User: An aspartate sits in a loop of this target, a DUF1330 domain-containing protein from Enterobacteriaceae, with hydrophobic residues nearby. I want to understand how a nanobody fits there.

Target sequence: MLHDKSAYLVGNFTITNPLLMKEYLAQAGPLVQTFGGKMVLSTDALKPLEGSAQAVFIIIQFPDMEKASSFYQSEEYAPVKQLRIEATTGGFLALTDDQSAHN

Starting nanobody: QVKLEESGGGLVQAGGSLRLSCAASGRIFSDYSMGWFRQTPGKERELVAAIGRSPEYIHYADSVKGRFTISRDNAKSTVYLQMNSLKPEDTAVYYCAAYNILRGELYWGPGTQVTVSS

The two are predicted to dock like this:
């Protein structure tokens, strides 16, 4: 039986402007909720064991990849995205599904 | 609430050094990232250095890399800025900040003046 899989927006970055980041979160939060997203994990103290990484790590769960992609590509998010870009450095933002085994 | 008090500012000759301290009181200090910002008249505050809750997360403005060192002592609830090889361009009011933006928290100290003469 095939089912839609949850999608995850995964972010890793360092905040360089906390004032702009506060504004970003205030505007991005409602948009994430509109597309059915939920914050699963957030921290500003990620500890890399191997390789390099930035201090902030987040995971947002969306109902499916279509919702996650629509959020990121939406006209409403475009100006909000610029606040995050200006407020942060390094790292990545990525979308993925969950391909782990179920039992 | 978090209260912050900076100290260690003053007048210094170019090429000299100063060590700023910022003592925090109130909520648990280890829950916050700490930063030093500076401001000259007519300009916005700019980041100088930041140190995360995990002290391996350190960031410096390009203009101060190699000259300034940020550190924190959680046992003393204090963050430090060692400023070496000071230049007249470093003249500003220096502000300590404590923040956890993921919780929507940002606190500032009243600032301390640093003046670097030629």
């Amino acid at each position: 039986m095939l089912h839609d899989k949850s999608a995850y927006l995964v972010g890793n970055f360092t905040i360089t402007n906390p004032l702009l980041m506060k504004e970003y979160l205030a505007q991005a939060g409602p948009l994430v909720q509109t597309f059915g997203g939920k914050m699963v994990l957030s921290t500003d103290a990620l500890k890399p064991l191997e390789g390099s990484a930035q201090a902030v790590f987040i995971i947002i769960q969306f109902p499916d990849m279509e919702k996650a992609s629509s959020f990121y590509q939406s006209e409403e998010y475009a100006p909000v995205k610029q606040l995050r870009i200006e407020a942060t450095t390094g790292g990545f933002l990525a979308l993925t599904d969950d391909q782990s085994a179920h039992n | 609430q978090v209260k912050l008090e900076e100290s260690g500012g003053g007048l210094v000759q170019a090429g000299g050094s100063l060590r700023l301290s910022c003592a925090a009181s109130g909520r648990i200090f280890s829950d916050y990232s700490m930063g030093w910002f500076r401001q000259t008249p007519g300009k916005e505050r700019e980041l100088v250095a930041a140190i995360g809750r995990s002290p391996e997360y350190i960031h410096y403005a390009d203009s101060v890399k190699g000259r300034f060192t940020i550190s924190r002592d959680n046992a003393k609830s204090t963050v430090y800025l060692q400023m070496n090889s000071l230049k007249p361009e470093d003249t500003a009011v220096y502000y300590c900040a404590a923040y956890n933006i993921l919780r929507g928290e940002l606190y500032w100290g009243p600032g301390t003046q640093v003046t670097v003469s030629s």

Expert: That aspartate is the target's D44, and it forms a salt bridge with the nanobody's R53. The nanobody's CDR2 lies along the loop that follows, while CDR3 reaches the helix around the target's P18. Numbering is sequential along each chain, with no antibody scheme. All the structures and binding effects here come from computer prediction, not laboratory testing.

User: The nanobody's Y57, in CDR2, rests on the target's A45, L46, Q54 and A55 and hydrogen-bonds to the backbone of L46 and K47. If the starting design acquires Y57H, which way does binding move?

Expert: Upward, the prediction says, so Y57H is carried forward. Histidine keeps the hydrogen bond to L46 and the contacts with Q54 and A55, and trades the others for P48. A smaller ring that can still hydrogen-bond may sit more comfortably against these loops.

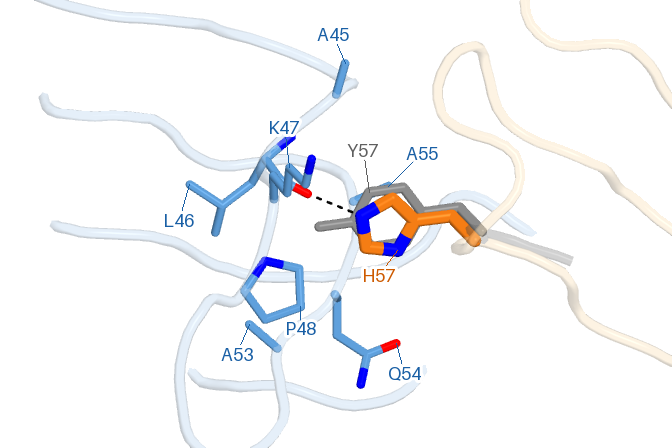
Y57H near the target's L46, P48, Q54 and A55, with the old side chain gray, the new one orange and target residues blue. Dashes in these pictures mark polar contacts in a single prediction; the description keeps to bonds found in a majority of the models.

User: In CDR3, I101 touches the target's I15, P18, M21 and K22. True or false: relative to the best design so far, I101F favors binding.

Expert: False; predicted binding is unaffected, and isoleucine stays. The ring keeps I15 and reaches the target's L25 but leaves P18, M21 and K22, apparently an even exchange.

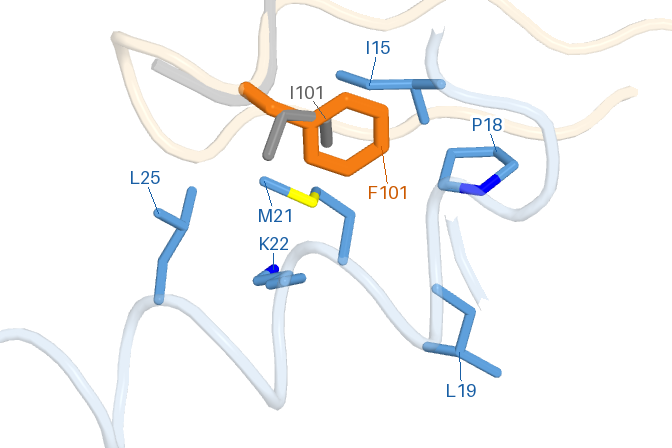
I101F with the target's I15, P18, M21, K22 and L25.

User: Its neighbor L102 lies against the target's S42, T43 and D44. How does L102Y stack up against the best design so far?

Expert: Behind it in predicted binding. Tyrosine touches the same residues, so the contacts don't explain the drop, though a large, rigid ring may be awkward here.

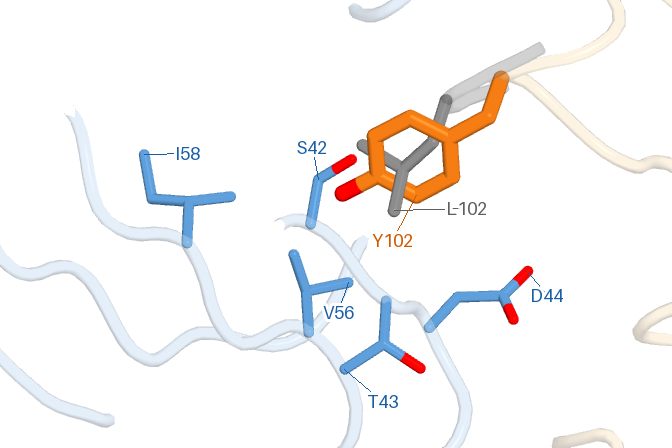
L102Y beside the target's S42, T43 and D44.

User: Further along CDR3, L106 covers the target's P18 and L19. Where would L106H take binding?

Expert: Sharply downward, most likely. The model can no longer place the nanobody with confidence, so there are no new contacts to read. A polar ring is plausibly a poor partner for proline and leucine.

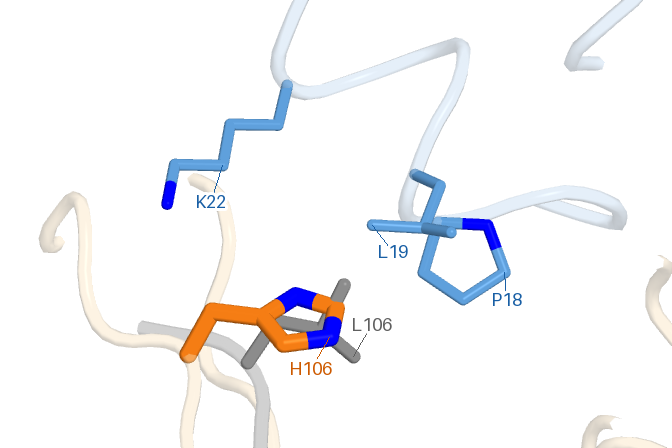
L106H with the target's P18, L19 and K22.

User: Back to I101, on the target's I15, P18, M21 and K22. True or false: I101M improves binding.

Expert: False; no real change is predicted, so it is not kept. Methionine meets the same residues, and the nanobody's H57 picks up the target's L46. A flexible hydrophobic chain seems to do the same job as isoleucine.

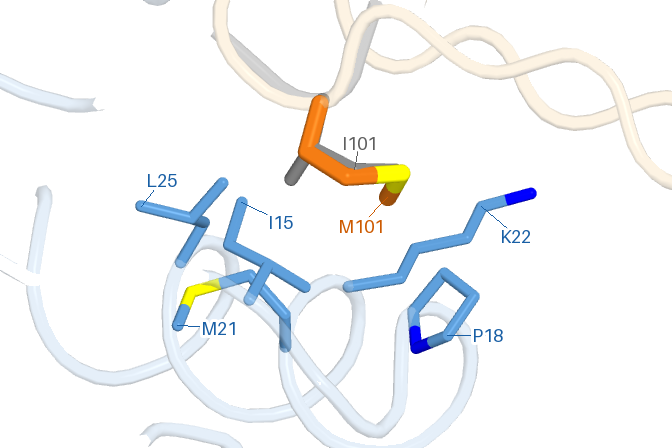
I101M among the target's I15, P18, M21 and K22.

User: S33, in CDR1, only grazes the target's D44. How does S33R compare with the best design so far?

Expert: It is predicted to fall behind. Arginine brushes the target's T14, D44 and A55 without forming a salt bridge, and the nanobody's H57 loses P48. The long side chain may disturb CDR2 while gaining little itself.

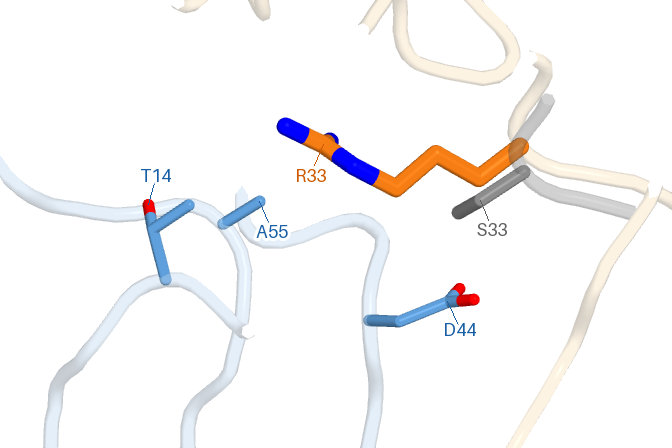
S33R near the target's T14, D44 and A55.

User: Suppose the best design so far takes I101F and L106V together. I101 touches the target's I15, P18, M21 and K22, and L106 touches P18 and L19. Which way does binding go?

Expert: Upward, by the prediction, and both substitutions are carried forward. F101 now nestles among the target's I15, M21, L25, D44, V56 and I58, while V106 keeps only P18. The nanobody's H59 lets go of the target's T16, and L102 of D44. Since I101F alone is level, the smaller valine may let the ring settle deeper, but without L106V alone the credit belongs to the pair.

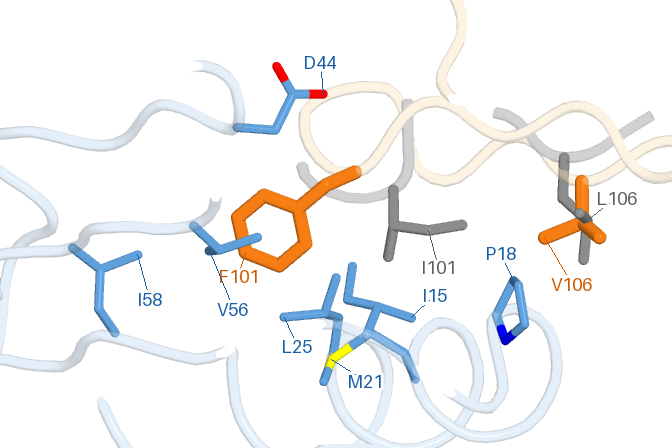
I101F and L106V with the target's I15, P18, M21, L25, V56 and I58.

User: L102 now rests on the target's S42 and T43. True or false: L102P favors binding.

Expert: False; binding is expected to hold steady, and leucine stays. Proline keeps both contacts and adds D44, while the nanobody's R53 gains the target's A45. This position does not seem to need leucine's full length.

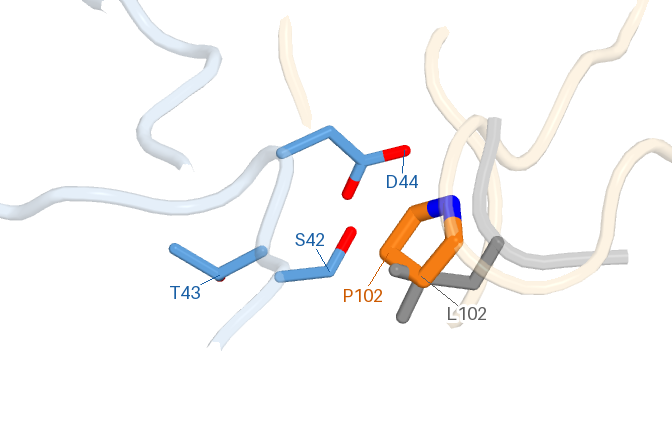
L102P beside the target's S42, T43 and D44.

User: S54, in CDR2, has no consistent contact, and F101 fills the pocket between the target's I15, M21, L25, V56 and I58, next to D44. How does a design with S54R and F101W stack up?

Expert: Roughly level in the prediction, so neither is kept. Tryptophan meets the same residues as phenylalanine. R54 lies on the target's A45 and K47 and hydrogen-bonds to the A45 backbone, and the nanobody's E56 and H57 add contacts along that loop. Repulsion between R54 and K47 may offset these gains, but the substitutions cannot be judged separately.

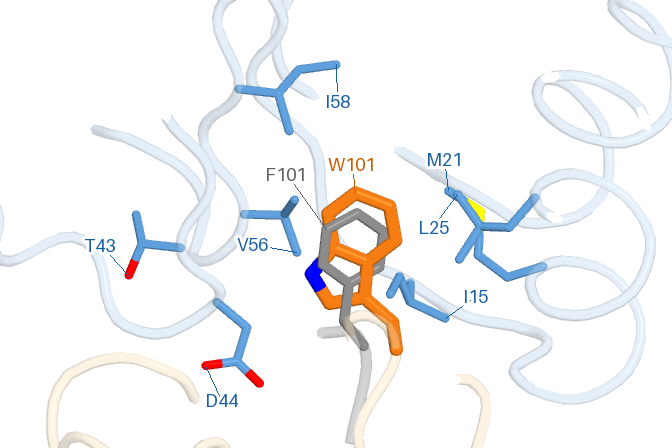
F101W among the target's I15, M21, L25, V56 and I58.

User: N100, in CDR3, makes only glancing contact with the target's D44. If it becomes N100D, how does binding move?

Expert: Downward, most likely. D100 has no lasting contact, and F101 slips away from the target's M21, L25 and I58 toward T43. New links appear from the nanobody's S33 to D44 and from its E105 to K22, but evidently do not compensate. Repulsion from D44 may shift CDR3 and unseat the ring.

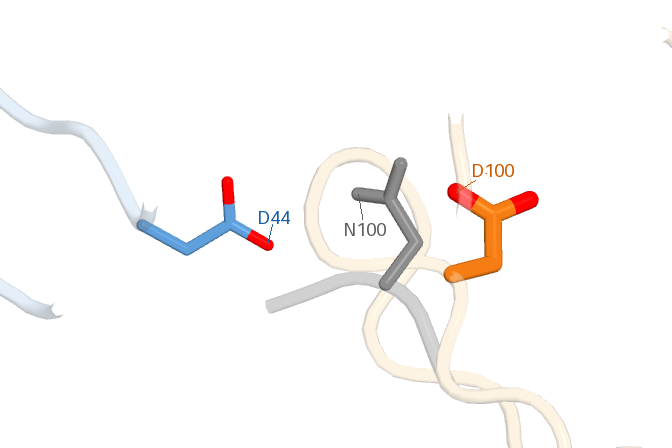
N100D and the target's D44.

User: R53 forms the salt bridge with the target's D44, and H57 hydrogen-bonds to the L46 backbone and touches P48 and A55. True or false: R53Y with H57R favors binding.

Expert: False; the pair is predicted to disfavor it strongly, and no reliable binding arrangement emerges. Tyrosine cannot form the salt bridge, and arginine replaces a compact ring with a long charged chain. Either could be responsible.

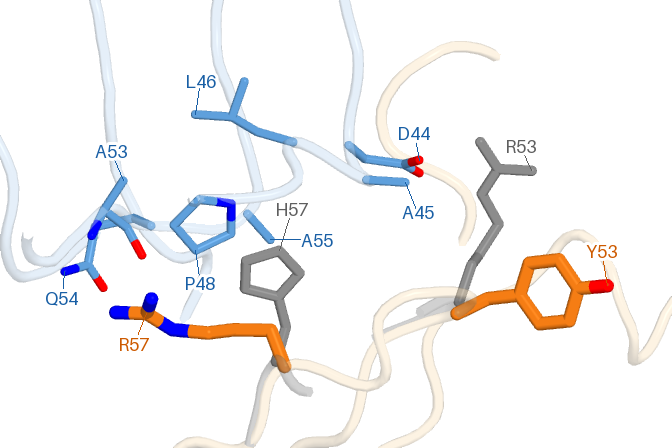
R53Y and H57R laid onto the earlier design's pose, near the target's D44, L46, P48 and A55.

User: E56, in CDR2, just brushes the target's K47, and V106 sits on P18. How does E56R with V106M compare with the best design so far?

Expert: Far behind in predicted binding, with the nanobody's position left uncertain. Reversing a charge near K47 could be repulsive, and methionine could crowd the helix, but this design cannot tell those causes apart.

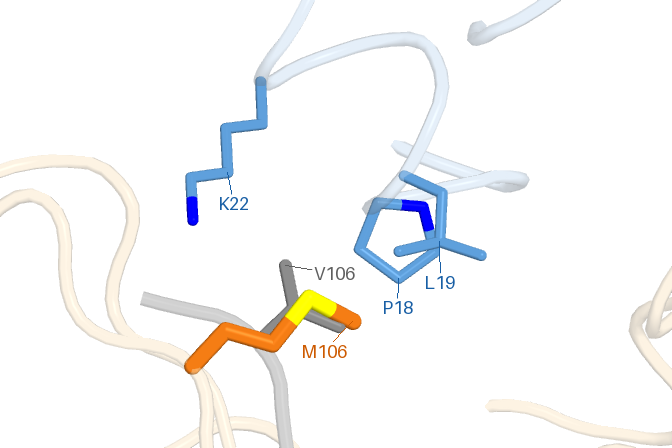
V106M with the target's P18, L19 and K22.

User: Y99, in CDR3, leans on the target's I15 and P18. Which direction would Y99K send binding?

Expert: Steeply downward, according to the model, which finds no trustworthy fit. Aromatic rings stack well against proline, and a charged, flexible lysine probably cannot replace that flat surface.

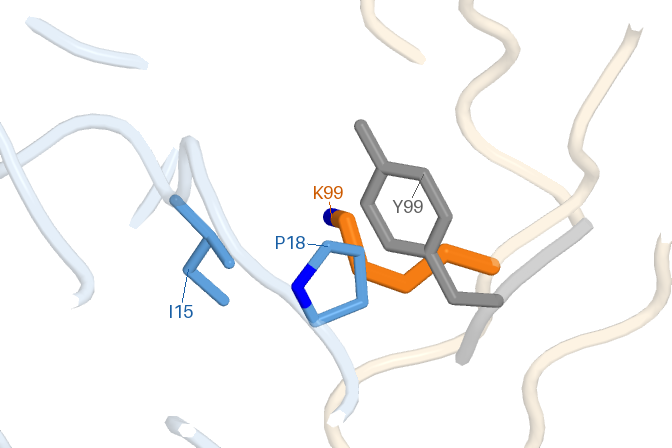
Y99K near the target's I15 and P18.

User: The backbone of G104, also in CDR3, hydrogen-bonds to the target's K22. True or false: G104A favors binding.

Expert: True, as predicted, and it is carried forward. The hydrogen bond goes and alanine only skims the target's K22 and L25, while V106 gains contact with K22. These contacts explain little, but alanine is less flexible than glycine and may steady the loop.

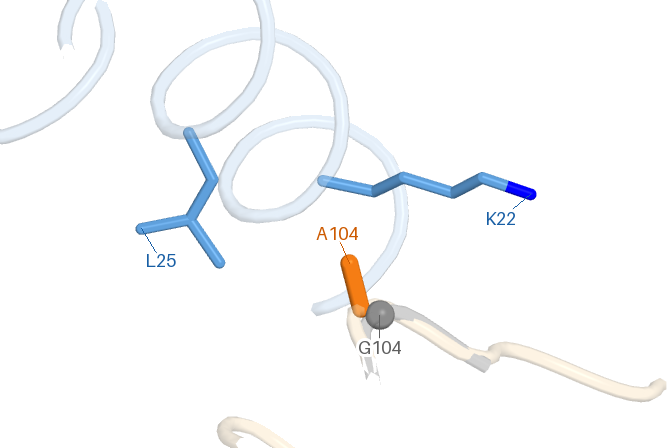
G104A beside the target's K22 and L25.

User: H57 bonds to the target's L46 backbone and touches P48, Q54 and A55, while A104 skims K22 and L25. How does H57E with A104E stack up?

Expert: Far behind the best design so far, in the prediction. E57 keeps Q54 and A55 and hydrogen-bonds to the A55 backbone, but loses L46 and P48. E104 lies on L25 with no salt bridge to K22, and the nanobody's P55 gains the target's A45. Losing the histidine's hold and placing a charge against leucine could both contribute.

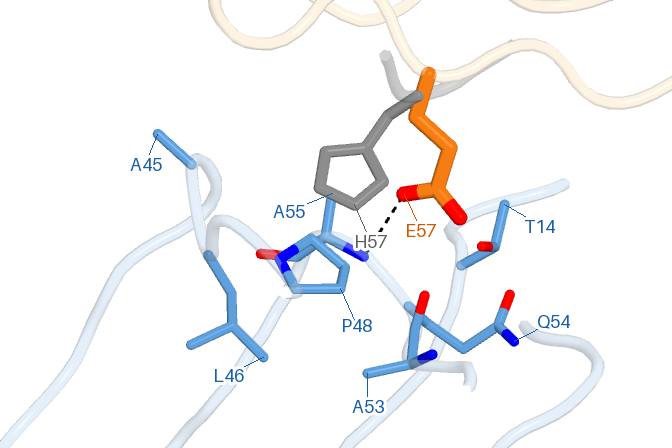
H57E near the target's L46, P48, Q54 and A55.

User: F101 now touches the target's F13 as well as I15, M21, L25, V56 and I58, and its backbone hydrogen-bonds to D44, which it also touches. V106 rests on P18 and K22. What would F101R with V106I do to binding?

Expert: Most likely lower it greatly, and the modelled complex is too uncertain to inspect. Burying a charge in a hydrophobic pocket is the obvious suspect, even with D44 nearby, though the larger isoleucine cannot be cleared.

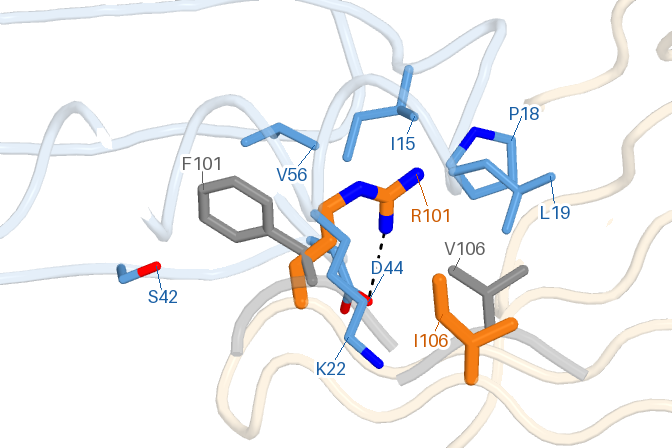
F101R and V106I with the target's I15, P18, K22, D44 and V56.

User: L102 still lies on the target's S42 and T43. True or false: L102D favors binding.

Expert: False; predicted binding stays about the same, and leucine remains. Aspartate touches S42 and hydrogen-bonds to it, but sits close to the like-charged D44, so the effects may cancel. With proline also tolerated and tyrosine worse, size seems to matter more here than polarity.

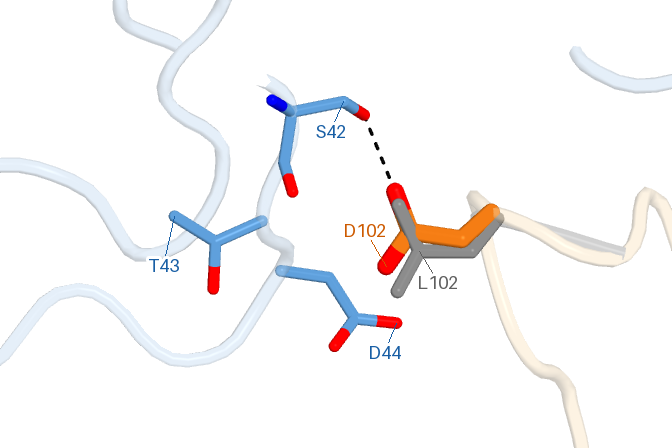
L102D beside the target's S42, T43 and D44.

User: Y99 leans on the target's I15 and P18, and N100 grazes D44. How does Y99W with N100S compare with the best design so far?

Expert: Ahead of it in predicted binding, and both are kept. Their partners are unchanged, so the contacts offer no clear explanation. Tryptophan may cover I15 and P18 more fully, or serine may fit more easily beside D44; neither is tested alone.

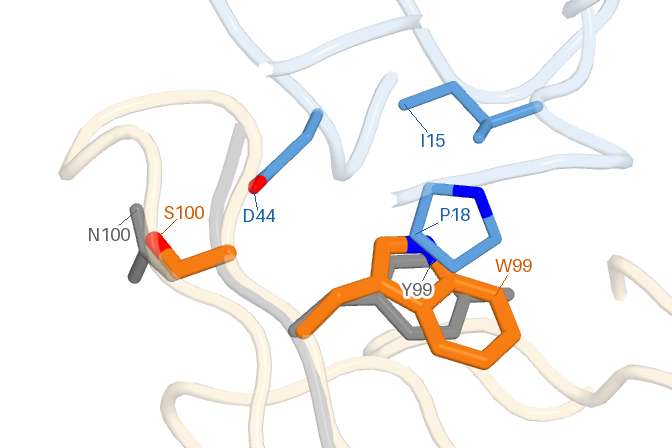
Y99W and N100S with the target's I15, P18 and D44.

User: Which design is best overall, and what does this target want from a binder?

Expert: The best carries Y57H, Y99W, N100S, I101F, G104A and L106V. It is predicted to bind far better than the starting nanobody, with a confidently modelled interface.

Final nanobody: QVKLEESGGGLVQAGGSLRLSCAASGRIFSDYSMGWFRQTPGKERELVAAIGRSPEHIHYADSVKGRFTISRDNAKSTVYLQMNSLKPEDTAVYYCAAWSFLRAEVYWGPGTQVTVSS

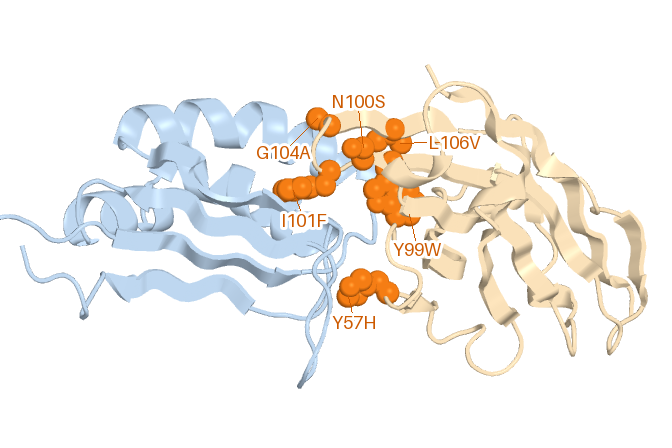
The whole final complex, with the target pale blue, the nanobody pale orange and the side chains that differ from the start as orange spheres.

In CDR3, the predictions favor an aromatic ring at 101 for the target's pocket of F13, I15, M21, L25, V56 and I58, paired with a small hydrophobic valine at 106 on P18 and K22. They favor another aromatic at 99 over I15 and P18, a small neutral residue at 100, and alanine over glycine at 104. Position 102 accepts varied side chains of modest size. In CDR2, the best design keeps arginine at 53 for the salt bridge to D44, and histidine is favored at 57 for the target's L46 backbone and P48.

The predictions argue against lysine at the nanobody's 99, aspartate at 100, tyrosine at 102, histidine at 106 and arginine at 33. Charges at 57, 101 or 104, the loss of R53, a charge reversal at 56, and methionine or isoleucine at 106 also call for caution, though each appears only in a poorly faring pair of substitutions.